Researcher: The target is a PaaI family thioesterase from Sphingomonadales.

Target sequence: MADDTQLLERMRAKKAPTTALLGMELEAVDQAAGTTRYRMLATPQFCNPMGNLQGGIITTALDDAAATAVIVKAGRRVGVPTIEFKVSFFGPARLGGTYFFSGRVLKLGRTISFAEADMTDETGKLLARLTTSCVIMELEGPGLFAGADGKMEPQ

Starting minibinder sequence: SDDADFTFEQKQQLLRAMRNMAQQIKGNPEFAKMYEVLKELAAILQKTVAAGPEAQLNEAQKARFRELLALLKKYMEEAMRKYMGQ

A model of the two together, with the target as the first chain:
Amino acid sequence: MADDTQLLERMRAKKAPTTALLGMELEAVDQAAGTTRYRMLATPQFCNPMGNLQGGIITTALDDAAATAVIVKAGRRVGVPTIEFKVSFFGPARLGGTYFFSGRVLKLGRTISFAEADMTDETGKLLARLTTSCVIMELEGPGLFAGADGKMEPQ
Amino acid sequence: SDDADFTFEQKQQLLRAMRNMAQQIKGNPEFAKMYEVLKELAAILQKTVAAGPEAQLNEAQKARFRELLALLKKYMEEAMRKYMGQ
């Protein structure tokens, strides 16, 4: 959709610091459904000595995908501090592999949101899953979204 | 979207989260108001969960639940502002 294309372009141009650090590339967003899809290459600095992507790195990537899905569905500048998340691991992610992190909003309330994220490999096999709840906090300005009040977008 | 229309699984998840947050701040006077809000939120959720997967909050319970969520958000925002503004 046209609005999703513009949002995707803005988000790709202005990566969050964690997204940039991990080398996560945003491939798609859907504002109406509240979904995100990221691609990530498993590079050596994120792997344990056995050549598997570290569980903490996977957790960070899953959390980013889920939290960003909430922001996308909200369609305004919000912070989404986590109340609680749980991660389950189902299989290894090998060094050199390409992995996908798909976030999905389950419920966007005025105050509380529920979301999840799945990690899959190139064949679509589920390797990990996060479920999360967060508070929605209003932030000043439009950020990635056009502001109705005309305030300056922060740099 | 409504802050009071949750699935059974969402109610269980939220109940667990509210109890965990309450436990972490119990007895800390800085968070006494937040603690009381979390307790009441958990009590409402517990009653609904105990009544089974088909149970729904009535309109009075929904109204109170929305009130308590707004208070929780307010207290969390105040706490965050104190840390960042100090």
């Amino acid at each position: 959709m046209a609005d999703d294309t513009q949002l995707l372009e803005r988000m790709r141009a202005k990566k969050a610091p964690t997204t940039a650090l991990l080398g996560m590339e945003l491939e798609a967003v859907d504002q109406a459904a509240g979904t995100t899809r990221y691609r990530m290459l498993a590079t050596p600095q994120f792997c344990n000595p056995m050549g598997n992507l570290q569980g903490g790195i996977i957790t960070t990537a899953l959390d980013d995908a889920a939290a960003t899905a909430v922001i996308v569905k909200a369609g305004r500048r919000v912070g989404v501090p986590t109340i609680e998340f749980k991660v389950s691991f189902f299989g290894p992610a090998r060094l050199g592999g390409t992995y996908f992190f798909s976030g999905r909003v389950l419920k966007l309330g005025r105050t509380i949101s529920f979301a999840e994220a799945d990690m899959t490999d190139e064949t679509g096999k589920l390797l990990a899953r996060l479920t999360t709840s967060c508070v929605i906090m209003e932030l000043e300005g439009p950020g990635l979204f056009a502001g109705a009040d005309g305030k300056m977008e922060p740099q | 979207s409504d802050d009071a229309d949750f699935t059974f699984e969402q109610k269980q998840q939220l109940l667990r989260a509210m109890r965990n947050m309450a436990q972490q701040i119990k007895g800390n006077p800085e968070f006494a108001k937040m603690y009381e809000v979390l307790k009441e939120l958990a009590a409402i959720l517990q009653k609904t969960v105990a009544a089974g997967p088909e149970a729904q909050l009535n309109e009075a319970q929904k109204a109170r639940f929305r009130e308590l969520l707004a208070l929780l958000k307010k207290y969390m925002e105040e706490a965050m502002r104190k840390y960042m503004g100090q």

Modeller: All the structures and binding effects discussed here are computed predictions, not measurements.

Researcher: The first trial is L69D, in the binder's helix 3. What happens?

Modeller: It is predicted to be tolerated, and the starting design remains the reference, meaning the best so far. Leucine rests against target T111 and I112, whereas aspartate hydrogen-bonds to T111. Binder L14 picks up the I112 contact, and binder K73 and E77 gain hydrogen bonds while D3 loses some. These exchanges may roughly cancel.

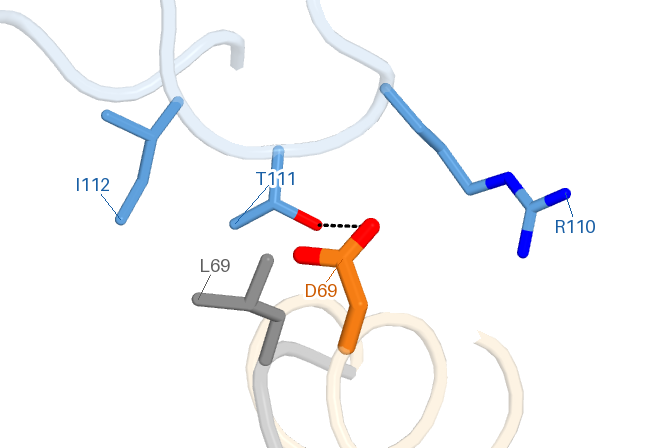
L69D beside target R110, T111 and I112, with the old side chain gray, the new one orange and target residues blue. Here and below, any dashes link polar atoms that lie close in one sampled model; only those that persist from model to model count as bonds in the text.

Researcher: What about D3T, in the N-terminal loop, with K73D in helix 3?

Modeller: The pair scores below the reference. Binder D3 hydrogen-bonds to target R110 and T111, while binder K73 touches target T111 and V135, bonds to the I136 backbone and forms a salt bridge with E138. Aspartate at 73 could repel E138, but the variant's pose is uncertain and neither mutation is isolated.

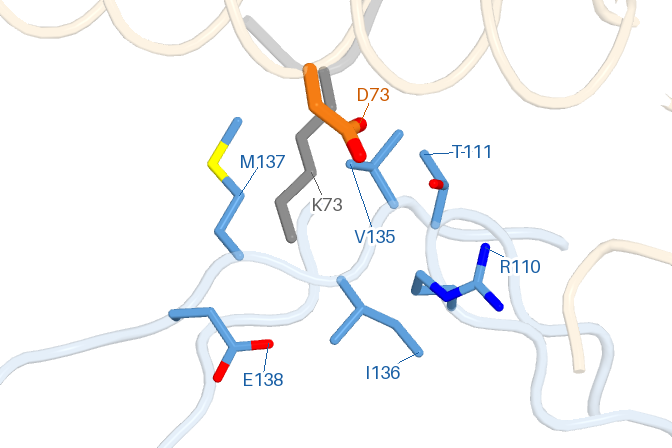
K73D laid onto the earlier design's pose, near target T111, V135, I136 and E138.

Researcher: How do D2E and F6D fare together in the N-terminal loop?

Modeller: Predicted affinity decreases. In the reference, the backbone of binder D2 bonds to target K107, and binder F6 lies against target K107 and F114. The new contacts are unclear, though a small, charged aspartate is plausibly a poor partner for an aromatic ring. D2E may also contribute.

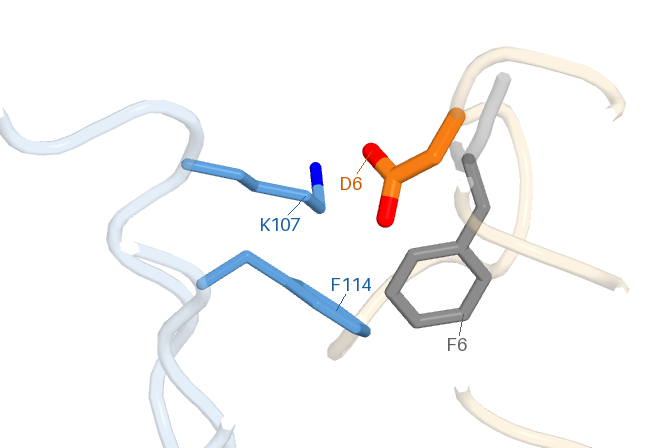
F6D laid onto the earlier design's pose, with target K107 and F114.

Researcher: And R16A in helix 1, combined with K73Y?

Modeller: That variant is a poorer predicted binder. Binder R16 and K73 form salt bridges with target E84 and E138, respectively, and neither replacement carries a charge. Losing those pairings may matter, but there is no reliable pose to confirm it.

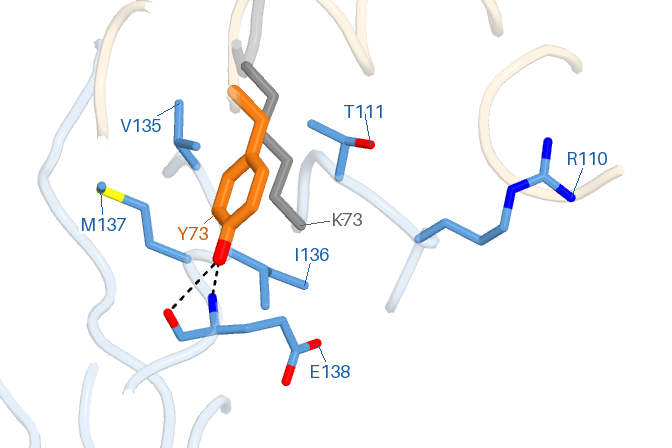
K73Y with target T111, V135, I136 and E138.

Researcher: What does D2W do alone?

Modeller: It is predicted to be damaging. Binder D2 bonds to target K107 through its backbone, which tryptophan could also do, so that contact does not explain the result. Added bulk or lost negative charge near the lysine might, although the variant cannot be placed with confidence.

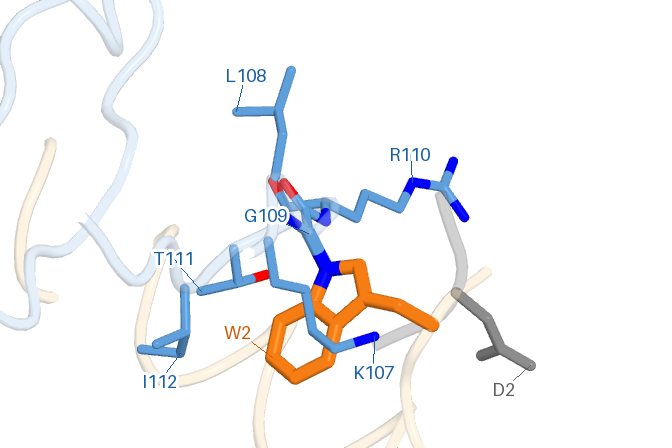
D2W beside the target stretch from K107 to I112.

Researcher: Suppose R16K is paired with K73W.

Modeller: This trial scores below the reference. Lysine at binder position 16 keeps the charge that pairs with target E84, though with shorter reach, while tryptophan at 73 cannot form a salt bridge with target E138. The binding geometry is unresolved, and either change could be responsible.

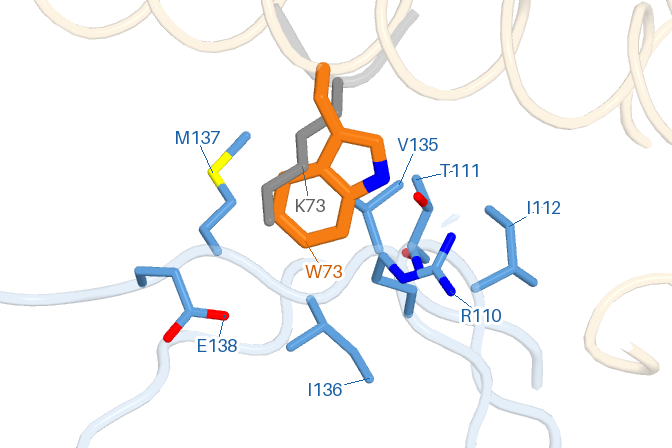
K73W laid onto the earlier design's pose, near target T111, V135, I136 and E138.

Researcher: What about A70V with M76W, both in helix 3?

Modeller: Predicted affinity is about the same, so the reference stays. Binder A70 has no consistent target contact, and binder M76 leans on target V135. Both replacements are hydrophobic, which may make them acceptable, but where they settle is uncertain.

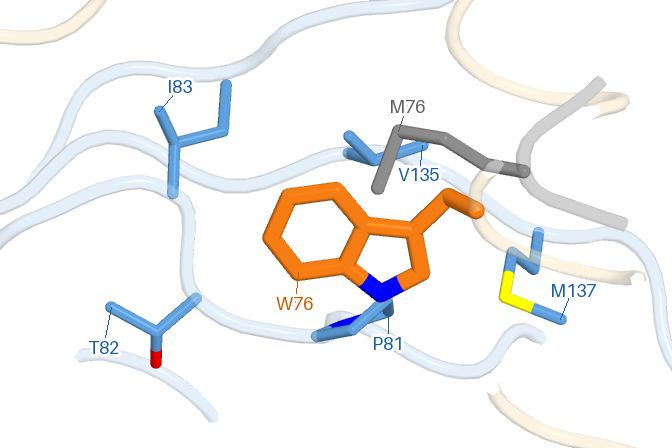
M76W among target P81, I83, V135 and M137.

Researcher: R16E reverses a charge in helix 1. How does it fare?

Modeller: It is predicted to be tolerated, without displacing the reference. The salt bridge to target E84 gives way to like charges close together, but glutamate finds a new partner in target K86. Binder N20 also gains a hydrogen bond to E84, while binder K73 loses its bridge to target E138. With both charges nearby, this patch seems able to accommodate either sign.

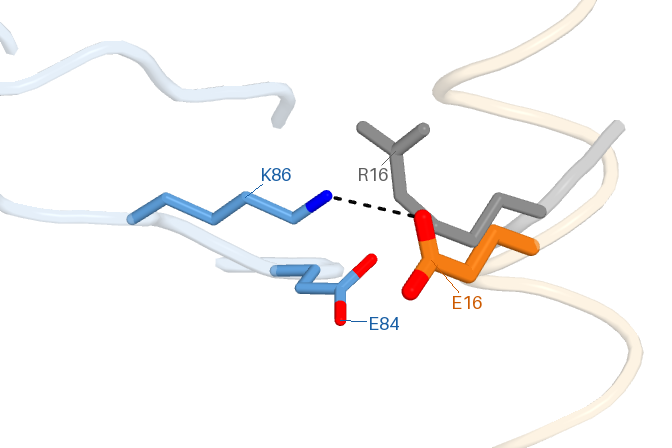
R16E with target E84 and K86.

Researcher: What happens with F6L in the N-terminal loop?

Modeller: Predicted affinity increases greatly, and this becomes the reference. Leucine touches the same target residues as phenylalanine, K107 and F114. Elsewhere, binder D3 gains contact with target I112 and a hydrogen bond to its backbone, and binder M80 reaches target P81, although binder K73 loses its salt bridge to target E138. The smaller hydrophobic side chain may let the loop settle more closely, but its own contacts do not explain so large a gain.

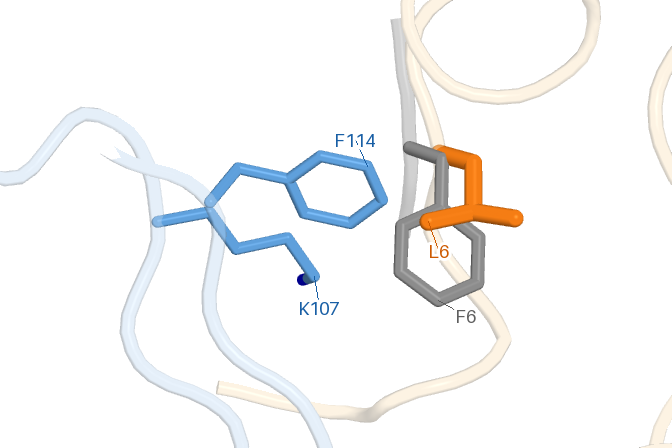
F6L beside target K107 and F114.

Researcher: With F6L carried forward, what does D3W do?

Modeller: It gives a far poorer predicted binder. Binder D3 nestles against target G109 through I112, hydrogen-bonding to the backbones of R110, T111 and I112 and to the T111 side chain. A compact carboxylate suits a loop offering backbone NH groups. Tryptophan probably cannot reproduce that network, though its own placement is unreliable.

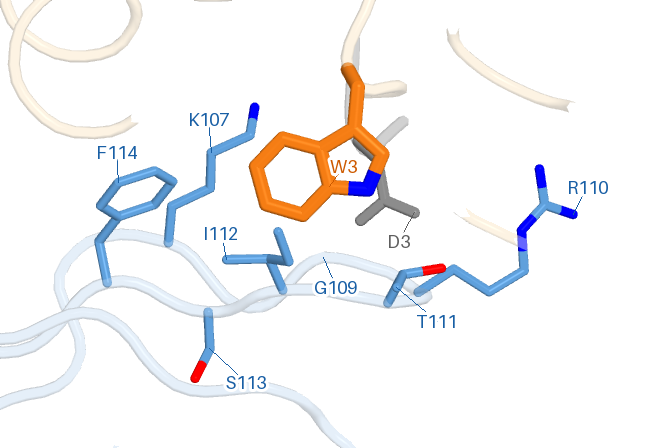
D3W with target G109, R110, T111 and I112.

Researcher: And D3I together with K73H?

Modeller: The pair scores far below the reference. Isoleucine's side chain cannot accept the hydrogen bonds that binder D3 receives. Histidine is shorter than lysine and mostly neutral, so it may miss binder K73's contacts with target T111, V135, M137 and the I136 backbone. No dependable pose emerges, and the loss cannot be divided between the mutations.

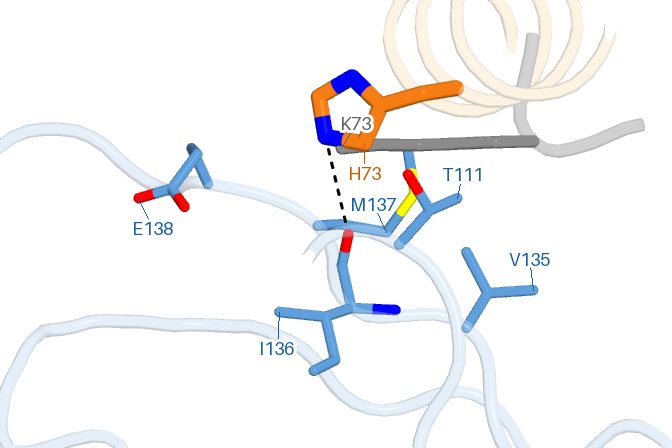
K73H near target T111, V135, I136 and M137.

Researcher: What comes of A17G in helix 1 with M80Y in helix 3?

Modeller: The combination is a better predicted binder and becomes the reference. Binder A17 sits against target E84, whereas glycine only grazes I83 and E84, and binder R16 now lies against E84. Tyrosine at 80 keeps methionine's contact with target M137 and exchanges P81 for L139. Binder K73 gains a bond to the target R110 backbone, but leaves V135 and nears the like-charged R76, while binder D3 lies less snugly against target I112. The ring may suit the hydrophobic M137 and L139, though neither mutation can take the credit alone.

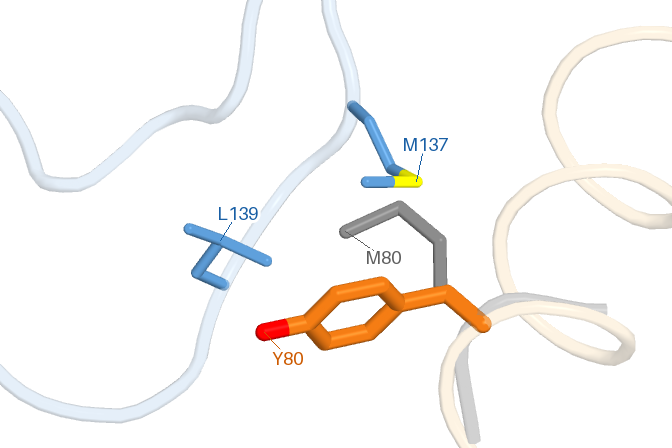
M80Y with target M137 and L139, the old binder laid onto the new pose.

Researcher: On that background, what about R16E with the loop mutation F31Y?

Modeller: Predicted affinity decreases. Binder position 16 again trades target E84 for a salt bridge with K86, and binder K73 loses contact with target R110 and E138. Neither residue at 31 engages the target consistently. R16E alone is tolerated in the starting design, so the cost could come from the new background, where R16 also rests against E84, or from an indirect effect of F31Y.

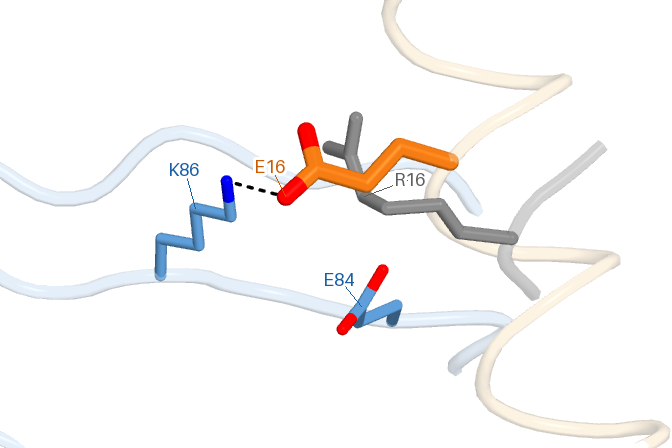
R16E beside target E84 and K86.

Researcher: How does M76V in helix 3 compare?

Modeller: It scores about level with the reference and is not carried forward. Methionine touches target P81 and V135, while the shorter valine keeps only V135, and binder D3 loses a hydrogen bond to target T111. Reaching P81 from here appears dispensable.

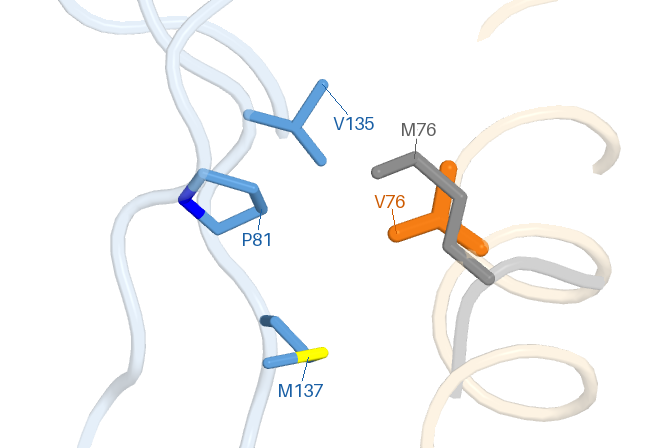
M76V with target P81, V135 and M137.

Researcher: What about E77P and Y80F in the same helix?

Modeller: Together they are predicted to be damaging. Proline keeps binder E77's contact with target M137 but loses its hydrogen bond to the E138 backbone. Phenylalanine no longer holds steadily to target M137 or L139. Proline may distort the helix, or tyrosine's hydroxyl may matter, and this trial cannot separate the two.

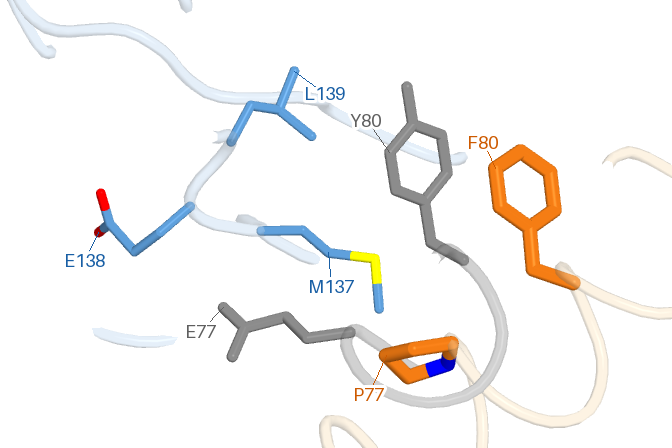
E77P and Y80F near target M137, E138 and L139.

Researcher: And D5I in the N-terminal loop?

Modeller: Predicted affinity is essentially unchanged, and the reference stands. Both residues hydrogen-bond to target K107 through the binder backbone, which probably explains why such different side chains are accepted. Binder D3 again loses a hydrogen bond to target T111 without evident cost.

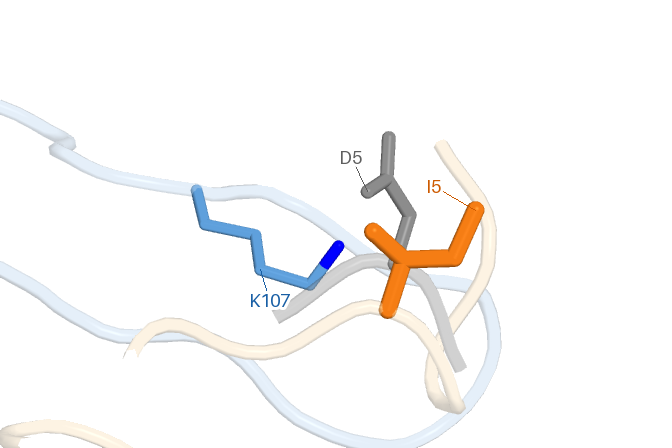
D5I beside target K107.

Researcher: Which design is best overall?

Modeller: The one carrying F6L, A17G and M80Y. It is a far better predicted binder than the start, with a confidently modelled interface.

Its sequence is: SDDADLTFEQKQQLLRGMRNMAQQIKGNPEFAKMYEVLKELAAILQKTVAAGPEAQLNEAQKARFRELLALLKKYMEEAYRKYMGQ

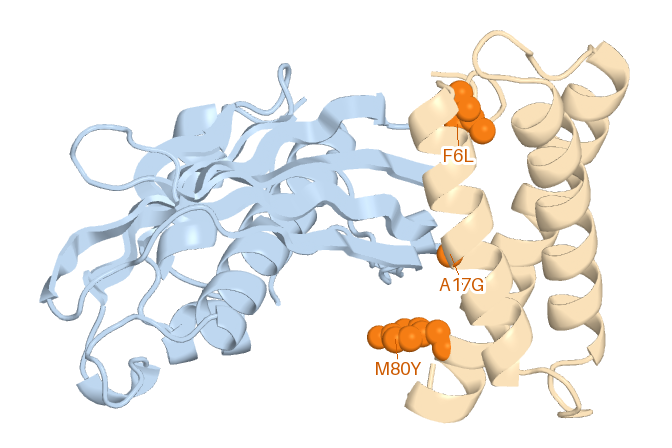
The final complex, with the target pale blue, the binder pale orange and side chains that differ from the start as orange spheres.

Researcher: What does this target want from a binder?

Modeller: In the binder's N-terminal loop, the predictions favor aspartate at 3, bonding to the target backbone from R110 to I112, and leucine at 6, against target K107 and F114. In helix 1, binder Q10, Q13 and L14 also gather around F114, and binder R16 pairs with target E84, although glutamate at 16 is tolerated in one background.

In helix 3, they favor keeping lysine at 73, which in the best design reaches target E138 and the R110 and I136 backbones. Every variant replacing it scores lower, though each carries a second mutation. Binder E77 and Y80 cover target M137 through L139, with the tyrosine's benefit seen only alongside G17. Binder positions 5, 69 and 76 are more permissive, though only hydrophobic residues are tried at 76.

The predictions argue against tryptophan at binder position 2 and especially at 3. On the weaker evidence of paired mutations, they also discourage threonine or isoleucine at 3, aspartate at 6, and proline at 77 with phenylalanine at 80.